# Nanobody substitutions against a putative gamma-glutamylcyclotransferase

The target is a putative gamma-glutamylcyclotransferase from the Parcubacteria group: MEKLFVYGTLKEPEIQKEAVGRVMGGVPDSLKGWRKTEIFIEGEDYPVIVPDEKGIVDGLLLEVSPEELKTLDDYETEYKRMGVVLESGNKAWVYVVLKLL

Starting nanobody, numbered sequentially along the chain: QVQLVESGGGLVQAGDSLRLACAASGITFRRYVMGWFRQAPGKEREYIARITGILGFTYYADSVKGRYTISRDNAKNTAYLQMNSLKPEDTANYYCAARRLFVPGDTENRYSYWGQGTQVTVSS

Here is the predicted structure of the unmutated complex.
Amino acid sequence: MEKLFVYGTLKEPEIQKEAVGRVMGGVPDSLKGWRKTEIFIEGEDYPVIVPDEKGIVDGLLLEVSPEELKTLDDYETEYKRMGVVLESGNKAWVYVVLKLL
Amino acid sequence: QVQLVESGGGLVQAGDSLRLACAASGITFRRYVMGWFRQAPGKEREYIARITGILGFTYYADSVKGRYTISRDNAKNTAYLQMNSLKPEDTANYYCAARRLFVPGDTENRYSYWGQGTQVTVSS
């Protein structure tokens, strides 16, 4: 199982079921050094995070399979996964838009 | 320019089957949840089915569950609605619609793109 930190609508059980076919649950966690904002993709605003030394992003830490991660990667080609260390000390993946960094 | 074009409607008798198709262009099809709605004369538009992009998870309204099957072919950018055991009360204008994954809800205001509709008339 991999760890994925989510900060947008993938926190919601309904969206988790639509995306990967199960409720993944998760535990609250946070990421320092970033702030949440929005990006416009194909007619809609979507949450993204950008670096901000004074910022903190609240979210959920999910446990996901490698297959589920591949599916999520395929849904959002504007986002890329990168490794981070959360406030809990957990190492996790997080989705970012590299061209904004 | 995004287009959704429905086809396959027509006049049939009760008990017949029909297959509707919804051809999409101008979107990255696999990213979209495809839905079908219908509107009978004098009634509000009814959400009836949807199918998710890559893994193809389905939902059906109780009014059609067991009689309708939604499917998709991502290589052809097309969604389908197979309608079996049709009844006069299934008479309606049928619309396909598309929304992005990660936009929750089944209501029509969550769908960004709409076809013009195809008429299905079921005679007794």
């Amino acid at each position: 199982m991999e760890k994925l930190f989510v900060y947008g609508t993938l926190k919601e059980p309904e969206i988790q079921k639509e995306a990967v076919g199960r409720v993944m649950g998760g535990v609250p966690d946070s990421l320092k050094g970033w702030r949440k904002t929005e990006i416009f993709i194909e007619g809609e605003d979507y949450p993204v995070i950008v670096p901000d030394e004074k910022g903190i992003v609240d979210g959920l830490l999910l446990e996901v399979s490698p297959e589920e991660l591949k599916t999520l990667d395929d849904y959002e080609t504007e986002y890329k996964r990168m490794g981070v260390v959360l406030e809990s000390g957990n190492k996790a993946w997080v989705y970012v838009v590299l061209k904004l960094l | 320019q995004v287009q959704l074009v429905e086809s396959g409607g027509g006049l049939v008798q009760a008990g017949d089957s029909l297959r509707l198709a919804c051809a999409a262009s101008g979107i990255t099809f696999r990213r979209y949840v495809m839905g079908w709605f219908r509107q009978a004369p004098g009634k509000e538009r009814e959400y009836i089915a949807r199918i998710t992009g890559i893994l193809g998870f389905t939902y059906y309204a109780d009014s059609v569950k067991g009689r309708y099957t939604i499917s998709r072919d991502n290589a052809k950018n097309t969604a389908y609605l197979q309608m079996n055991s049709l009844k006069p009360e299934d008479t309606a204008n049928y619309y396909c619609a598309a929304r992005r994954l990660f936009v929750p809800g089944d209501t029509e205001n969550r769908y960004s793109y709409w076809g013009q509709g195809t008429q299905v008339t079921v005679s007794s």

All structures and effects on binding described here come from computational prediction, not laboratory measurement.

## CDR1 and CDR2 beside target Glu18

Mutant 1. Is the effect of Val33Tyr on affinity positive, negative, or null?

Result: Negative, in the prediction. Val33 in CDR1 only grazes target Glu18, and with tyrosine the model cannot place the binder reliably. The position may lack room for a ring. The starting design remains the incumbent, the best so far and the parent of the next mutant.

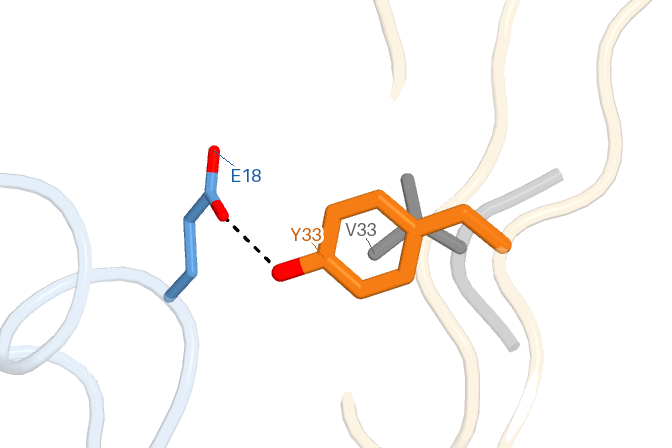
Val33Tyr beside target Glu18, with the old side chain gray, the new one orange and the target residue blue. Here and below, any dashes link polar atoms that lie close in one sampled model; the text follows the consensus of the predictions, so the two can differ.

Mutant 2. What would you expect if Thr52Asn were applied to the binder?

Result: Expect weaker binding, so the incumbent stays. Thr52 in CDR2 rests against target Glu18, whereas asparagine yields no dependable complex. Threonine's compact, branched shape may fit here better than a longer amide.

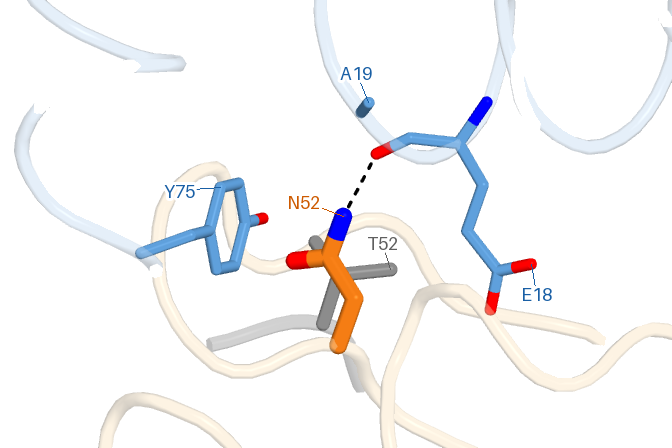
Thr52Asn with target Glu18, Ala19 and Tyr75.

## The CDR3 tip and the CDR1 edge

Mutant 3. In brief, what is the expected effect of Pro104Ile on binding?

Result: Little effect is expected. Pro104 in CDR3 lies against target Ile15. Isoleucine instead meets target Glu38, Asp45, Tyr46 and Pro47, with a backbone-to-backbone hydrogen bond to Asp45, while binder Val103 reaches target Glu44. The new contacts bring no clear advantage, and proline stays.

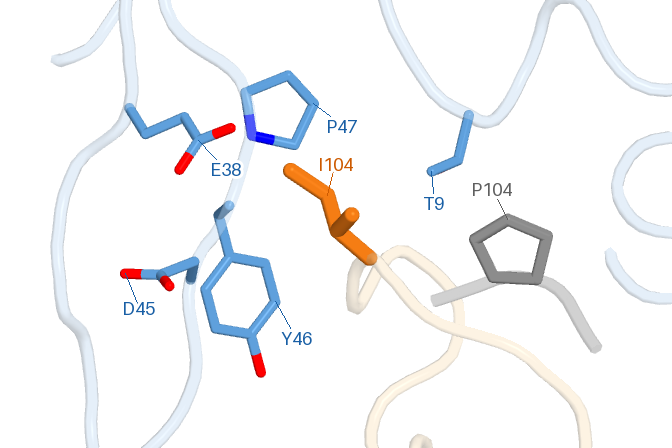
Pro104Ile with target Glu38, Asp45, Tyr46 and Pro47, the old binder laid onto the new pose.

Mutant 4. Will Arg31Lys let the binder engage the target more strongly?

Result: Yes, more strongly, as modelled. Lysine keeps this CDR1 position's hydrogen bond to target Thr77 and salt bridge to Glu78, and also packs against Thr77. Elsewhere, binder Phe102 gains contact with target Tyr75. The slimmer cation may settle more closely. This mutant becomes the incumbent.

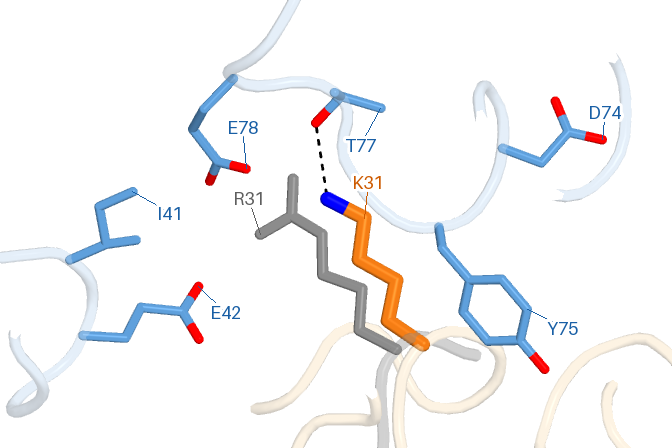
Arg31Lys with target residues including Asp74, Thr77 and Glu78.

Mutant 5. Is the joint effect of Val103Gln, Pro104Asp and Arg110Lys positive, negative, or null?

Result: Strongly negative, by prediction. In CDR3, Val103 and Pro104 only brush the target around Thr9, while Arg110 forms a salt bridge with target Glu12. The mutant has no trustworthy docking and is dropped. An aspartate near target Asp45 could be repelled, but no substitution is isolated.

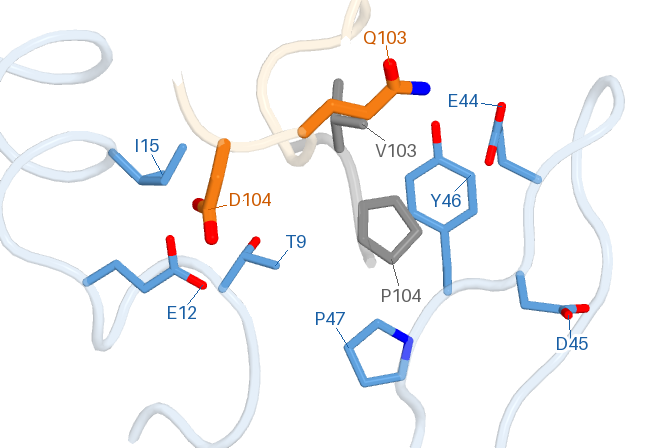
Pro104Asp and Val103Gln with target Thr9, Glu44, Asp45 and Tyr46, the mutant laid onto the earlier design's pose.

## Loop contacts with the target's helices and acidic loops

Mutant 6. What would you expect from Ile54Phe?

Result: Expect weaker binding. Ile54 in CDR2 nestles against target Asp74 and Tyr75, and its backbone hydrogen-bonds to Tyr75. Phenylalanine leaves the binder's placement uncertain, suggesting that shape matters as well as hydrophobicity. Isoleucine stays.

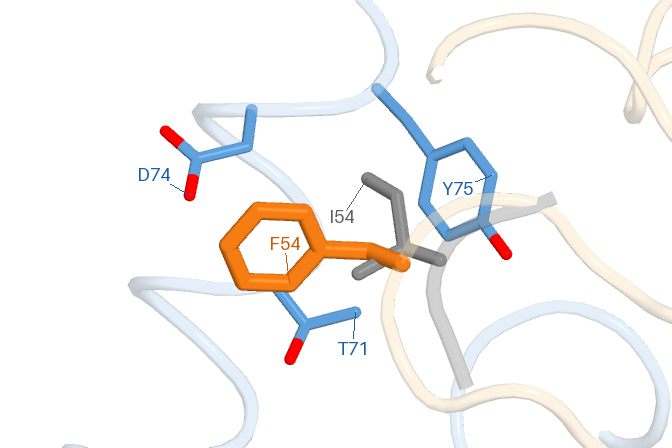
Ile54Phe with target Thr71, Asp74 and Tyr75.

Mutant 7. What is the expected effect of Arg110Ser on binding?

Result: It is expected to diminish binding. Serine has neither the length nor the charge to replace arginine's salt bridge with target Glu12, which plausibly explains why no reliable complex emerges. The incumbent stands.

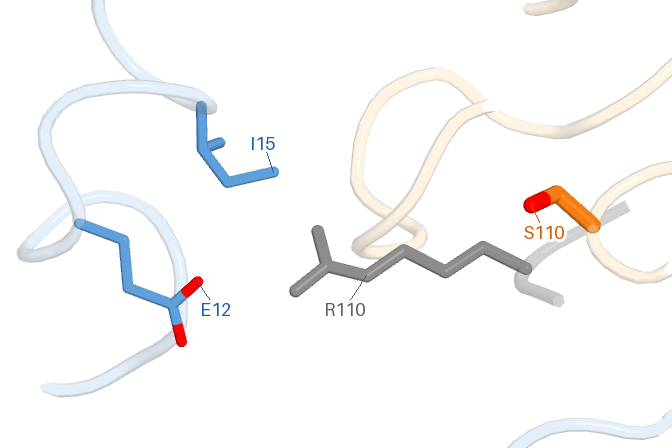
Arg110Ser with target Glu12 and Ile15.

Mutant 8. Will Lys31Gln, Leu55Thr and Phe102Ser let the binder engage more strongly?

Result: No, far less strongly, the model predicts, with no settled binding mode. Lys31 pairs with target Glu78, Leu55 in CDR2 covers target Val20 and Thr71, and Phe102 in CDR3 sits among target Leu10, Ile15, Ala19, Tyr75 and Glu76. Charge and hydrophobic bulk disappear together, so their costs cannot be separated. None is kept.

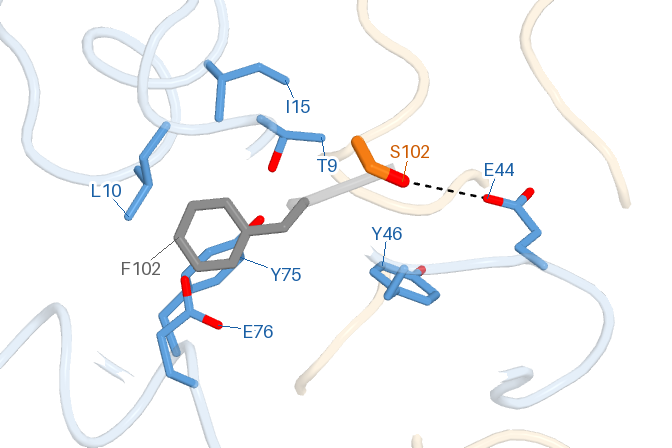
Phe102Ser with target Leu10, Ile15, Tyr75 and Glu76.

Mutant 9. Is the effect of Leu55Ile, Phe102Lys and Arg110Ser positive, negative, or null?

Result: Strongly negative, as computed, and the incumbent stays. No convincing complex appears. Arg110Ser, which removes the bridge to target Glu12, is already unfavorable alone. The further loss could reflect a charge beside target Leu10 and Ile15, or altered branching against target Val20 and Thr71.

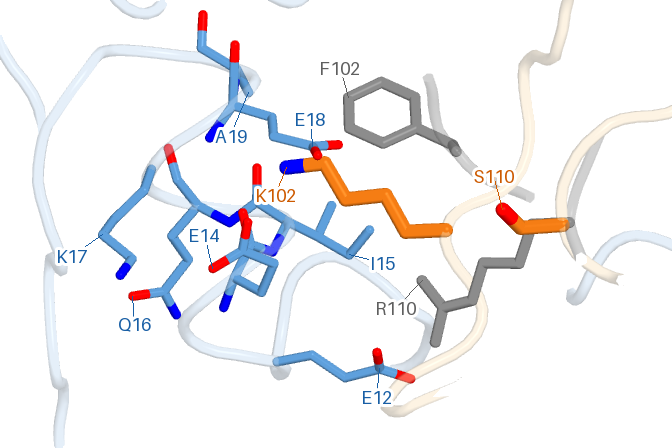
Phe102Lys and Arg110Ser with target Glu12, Ile15 and Ala19, the mutant laid onto the earlier design's pose.

## The center and base of CDR3

Mutant 10. What would you expect if Arg100Trp, Phe102Trp and Ser112Leu were applied together?

Result: Expect roughly unchanged binding. Trp100 trades salt bridges with target Glu42 and Glu78 for packing against Glu42, and Leu112 gives up a hydrogen bond to target Glu44. Trp102 keeps target Leu10 and Ile15 but exchanges its other neighbors for Thr9 and Tyr46, hydrogen-bonding to the latter. Nearby contacts also shift, and gains may offset losses. The incumbent stays.

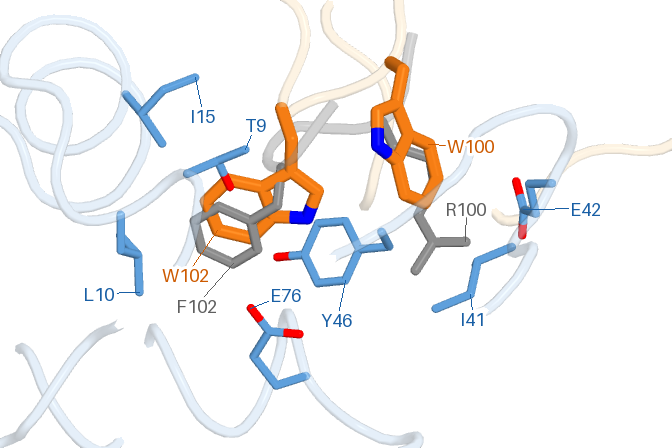
Phe102Trp and Arg100Trp with target Thr9, Leu10, Ile15, Glu42 and Tyr46.

Mutant 11. In short, how is Phe102Tyr expected to affect binding?

Result: It is expected to diminish binding and is dropped. Tyrosine adds only a hydroxyl, yet the complex becomes uncertain. That polar group may find no suitable partner where phenylalanine meets target Leu10, Ile15 and Ala19.

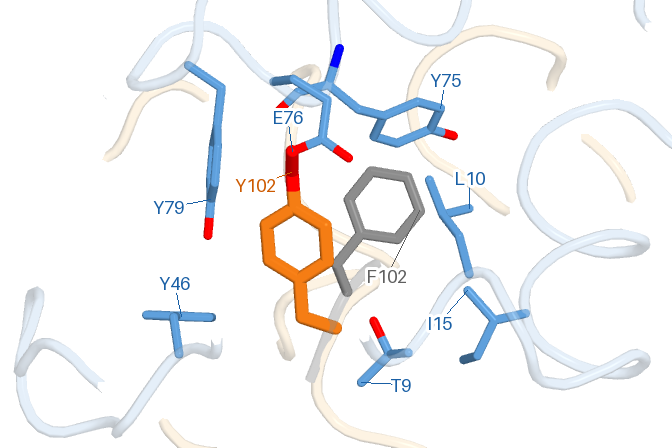
Phe102Tyr with target Leu10, Ile15, Tyr75 and Glu76.

Mutant 12. Will Arg100His let the binder engage the target more strongly?

Result: No, far less strongly, by prediction. Arg100 bridges to target Glu42 and Glu78, while the shorter, mostly neutral histidine gives no reliable docking. Lost charge may not be the whole explanation, since mutant 10 tolerates tryptophan, perhaps through its larger surface or its companion substitutions. Arginine stays.

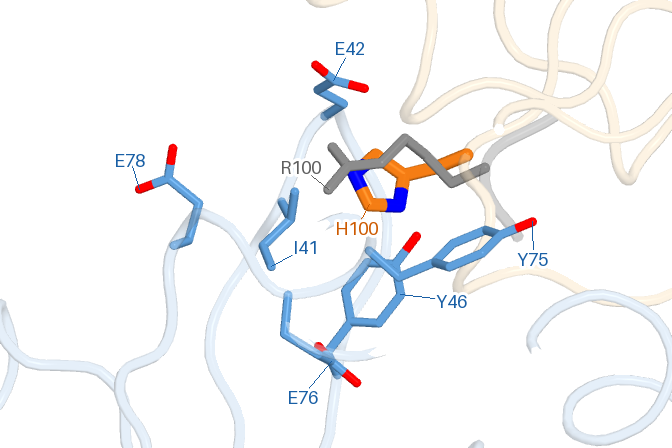
Arg100His with target Glu42, Tyr46, Glu76 and Glu78.

Mutant 13. Is the effect of Arg50Lys, Phe102Leu and Tyr113Ala positive, negative, or null?

Result: Negative, as modelled. Arg50 in CDR2 forms salt bridges with target Glu14 and Glu18, Phe102 occupies the patch around target Leu10, and Tyr113 skims target Glu42. All three side chains shrink, and the model offers no dependable structure to show which matters. The incumbent stays.

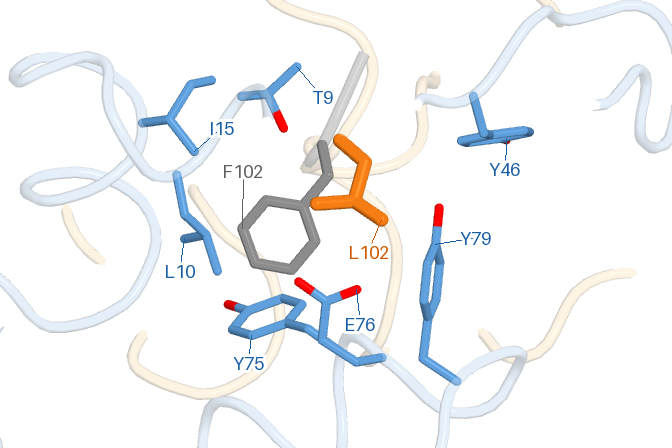
Phe102Leu with target Leu10, Ile15, Tyr75 and Glu76.

Mutant 14. What would you expect from Tyr113Gln alone?

Result: Expect weaker binding, so tyrosine stays. Tyr113, at the base of CDR3, hardly reaches target Glu42, yet with glutamine the binder cannot be placed with confidence. So light a contact does not explain the loss; the ring may support the loop.

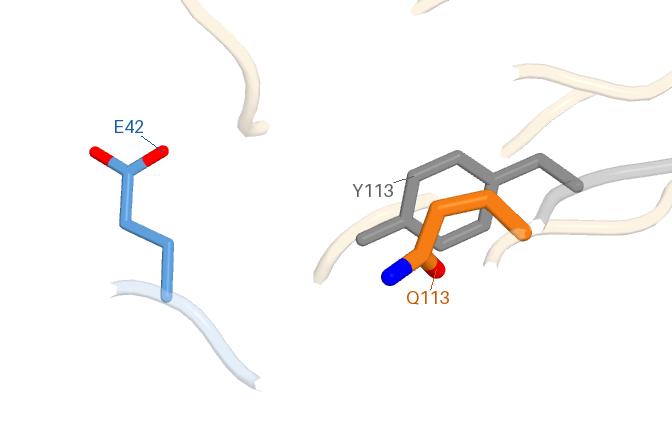
Tyr113Gln with target Glu42.

## Across the three binding loops

Mutant 15. What is the expected effect of Arg30Tyr, Tyr32His and Phe102Leu?

Result: They are expected to enhance binding. In CDR1, hydrogen bonds from Arg30 to the target's Asp74 backbone and from Tyr32 to target Glu42 give way to glancing contacts. Leu102 keeps target Leu10 and Glu76, loses Ile15, Ala19 and Tyr75, and hydrogen-bonds through its backbone to target Thr9. These contacts do not readily explain the gain, and no substitution can take sole credit. All three enter the incumbent.

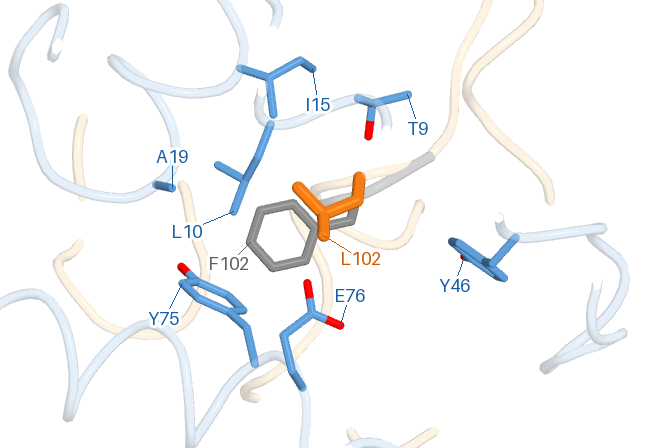
Phe102Leu with target Thr9, Leu10, Ile15 and Glu76.

Mutant 16. Will Thr107Asp let the binder engage the target more strongly?

Result: Yes, more strongly, in the prediction. Neither residue at this CDR3 position touches the target consistently, so contacts offer no explanation. An effect on loop shape is possible. Asp107 is carried forward.

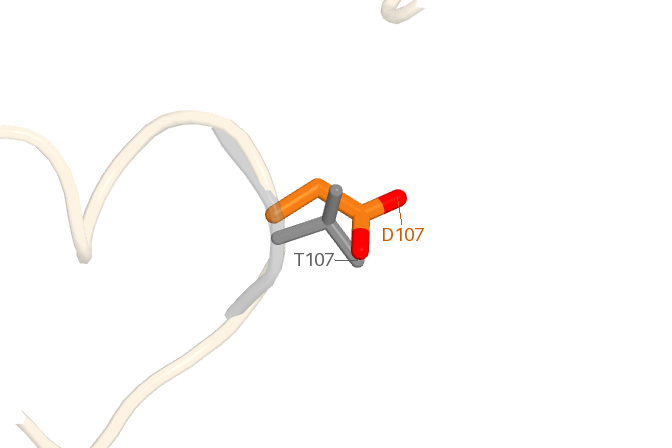
Thr107Asp, with no target residue close enough to be drawn.

Mutant 17. Is the effect of Val103Thr on affinity positive, negative, or null?

Result: Strongly negative, as computed. In the incumbent, Val103 leans on target Glu44 and Tyr46. Threonine swaps a methyl for a hydroxyl, and no credible complex results. Added polarity may be costly in this particular background. The incumbent is unchanged.

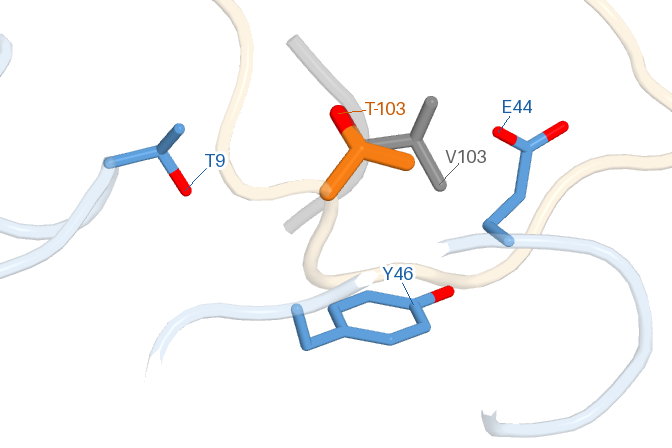
Val103Thr with target Thr9, Glu44 and Tyr46, the mutant laid onto the earlier design's pose.

Mutant 18. What would you expect if Leu55His, Val103Thr and Asp106Lys were applied together?

Result: Expect much stronger binding. His55 replaces leucine's packing against target Val20 and Thr71 with a hydrogen bond to Thr71, and Thr103 keeps target Tyr46 but not Glu44. Binder Arg50 gains a salt bridge to target Glu14, binder Tyr59 takes over its packing against target Glu18, and binder Arg110 switches from target Glu18 to Glu12.

Position 106 has no lasting contact before or after, although reversing its charge may suit this acidic surface. Since Val103Thr alone is unfavorable, its companions apparently offset or alter its effect, but their shares are unknown. This mutant becomes the incumbent.

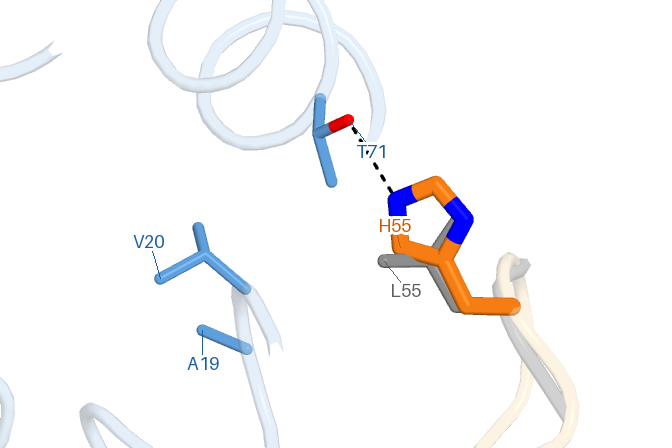
Leu55His with target Ala19, Val20 and Thr71.

Mutant 19. Briefly, what is the expected effect of Arg99His?

Result: It is expected to diminish binding greatly. Arg99 in CDR3 forms a salt bridge with target Glu18, which histidine scarcely reaches. Binder Tyr59 also loses Glu18, binder Arg100 loses its hydrogen bond to the target's Tyr75 backbone, and binder Thr103 leaves target Tyr46. A new bridge from binder Arg110 to target Glu18 apparently cannot compensate, suggesting that Arg99 helps position its neighbors. Arginine stays.

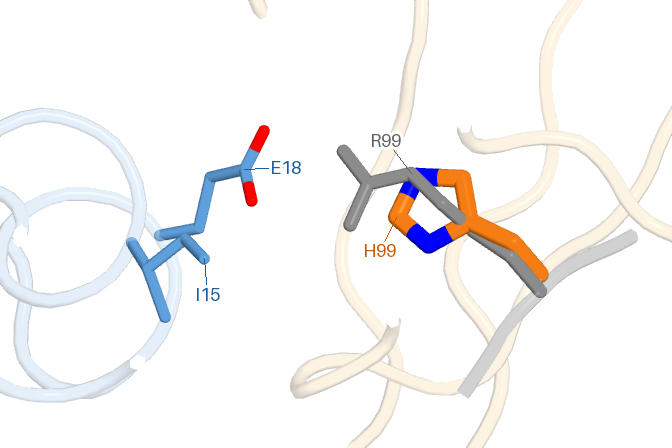
Arg99His with target Ile15 and Glu18.

## The whole interface

The best design overall is mutant 18, carrying Arg30Tyr, Arg31Lys, Tyr32His, Leu55His, Phe102Leu, Val103Thr, Asp106Lys and Thr107Asp. It is predicted to bind far better than the start, and its interface is modelled with confidence.

Final sequence: QVQLVESGGGLVQAGDSLRLACAASGITFYKHVMGWFRQAPGKEREYIARITGIHGFTYYADSVKGRYTISRDNAKNTAYLQMNSLKPEDTANYYCAARRLLTPGKDENRYSYWGQGTQVTVSS

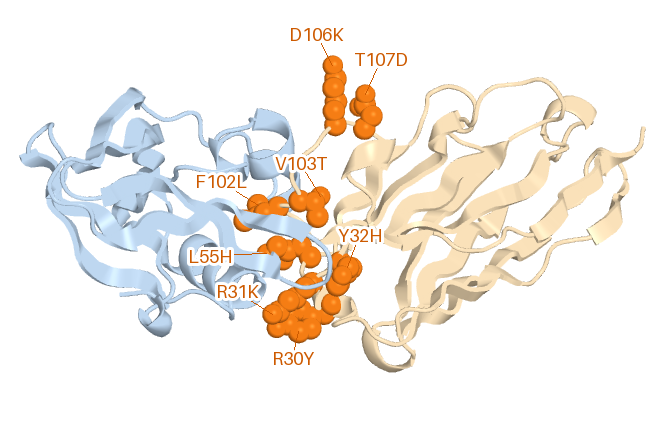
The whole final complex, with the target pale blue, the binder pale orange and side chains that differ from the start as orange spheres.

The predictions favor long, positive side chains facing the target's glutamates: binder Arg99 at Glu18, Arg100 at Glu42 and Glu78, Arg110 at Glu12, and Lys31 at Glu78. Single substitutions support each choice. Binder Arg50 likewise pairs with target Glu14 and Glu18, though it is never varied alone.

They also favor closely fitting side chains between these charges, with binder Thr52 against target Glu18 and binder Ile54 and the unvaried Leu101 against target Tyr75. Binder position 102 appears to need a hydrophobic residue beside target Leu10, whether phenylalanine or, in suitable combinations, leucine or tryptophan. Binder His55, Thr103 and Lys106 are supported only as a group, as are Tyr30, His32 and Leu102. Binder Asp107 and Tyr113 are favored for reasons their contacts leave unclear.

On the binder, the predictions disfavor tyrosine at 33, asparagine at 52, phenylalanine at 54, histidine at 99 or 100, serine at 110, a hydroxyl or probably a charge at 102, and Val103Thr without its companions.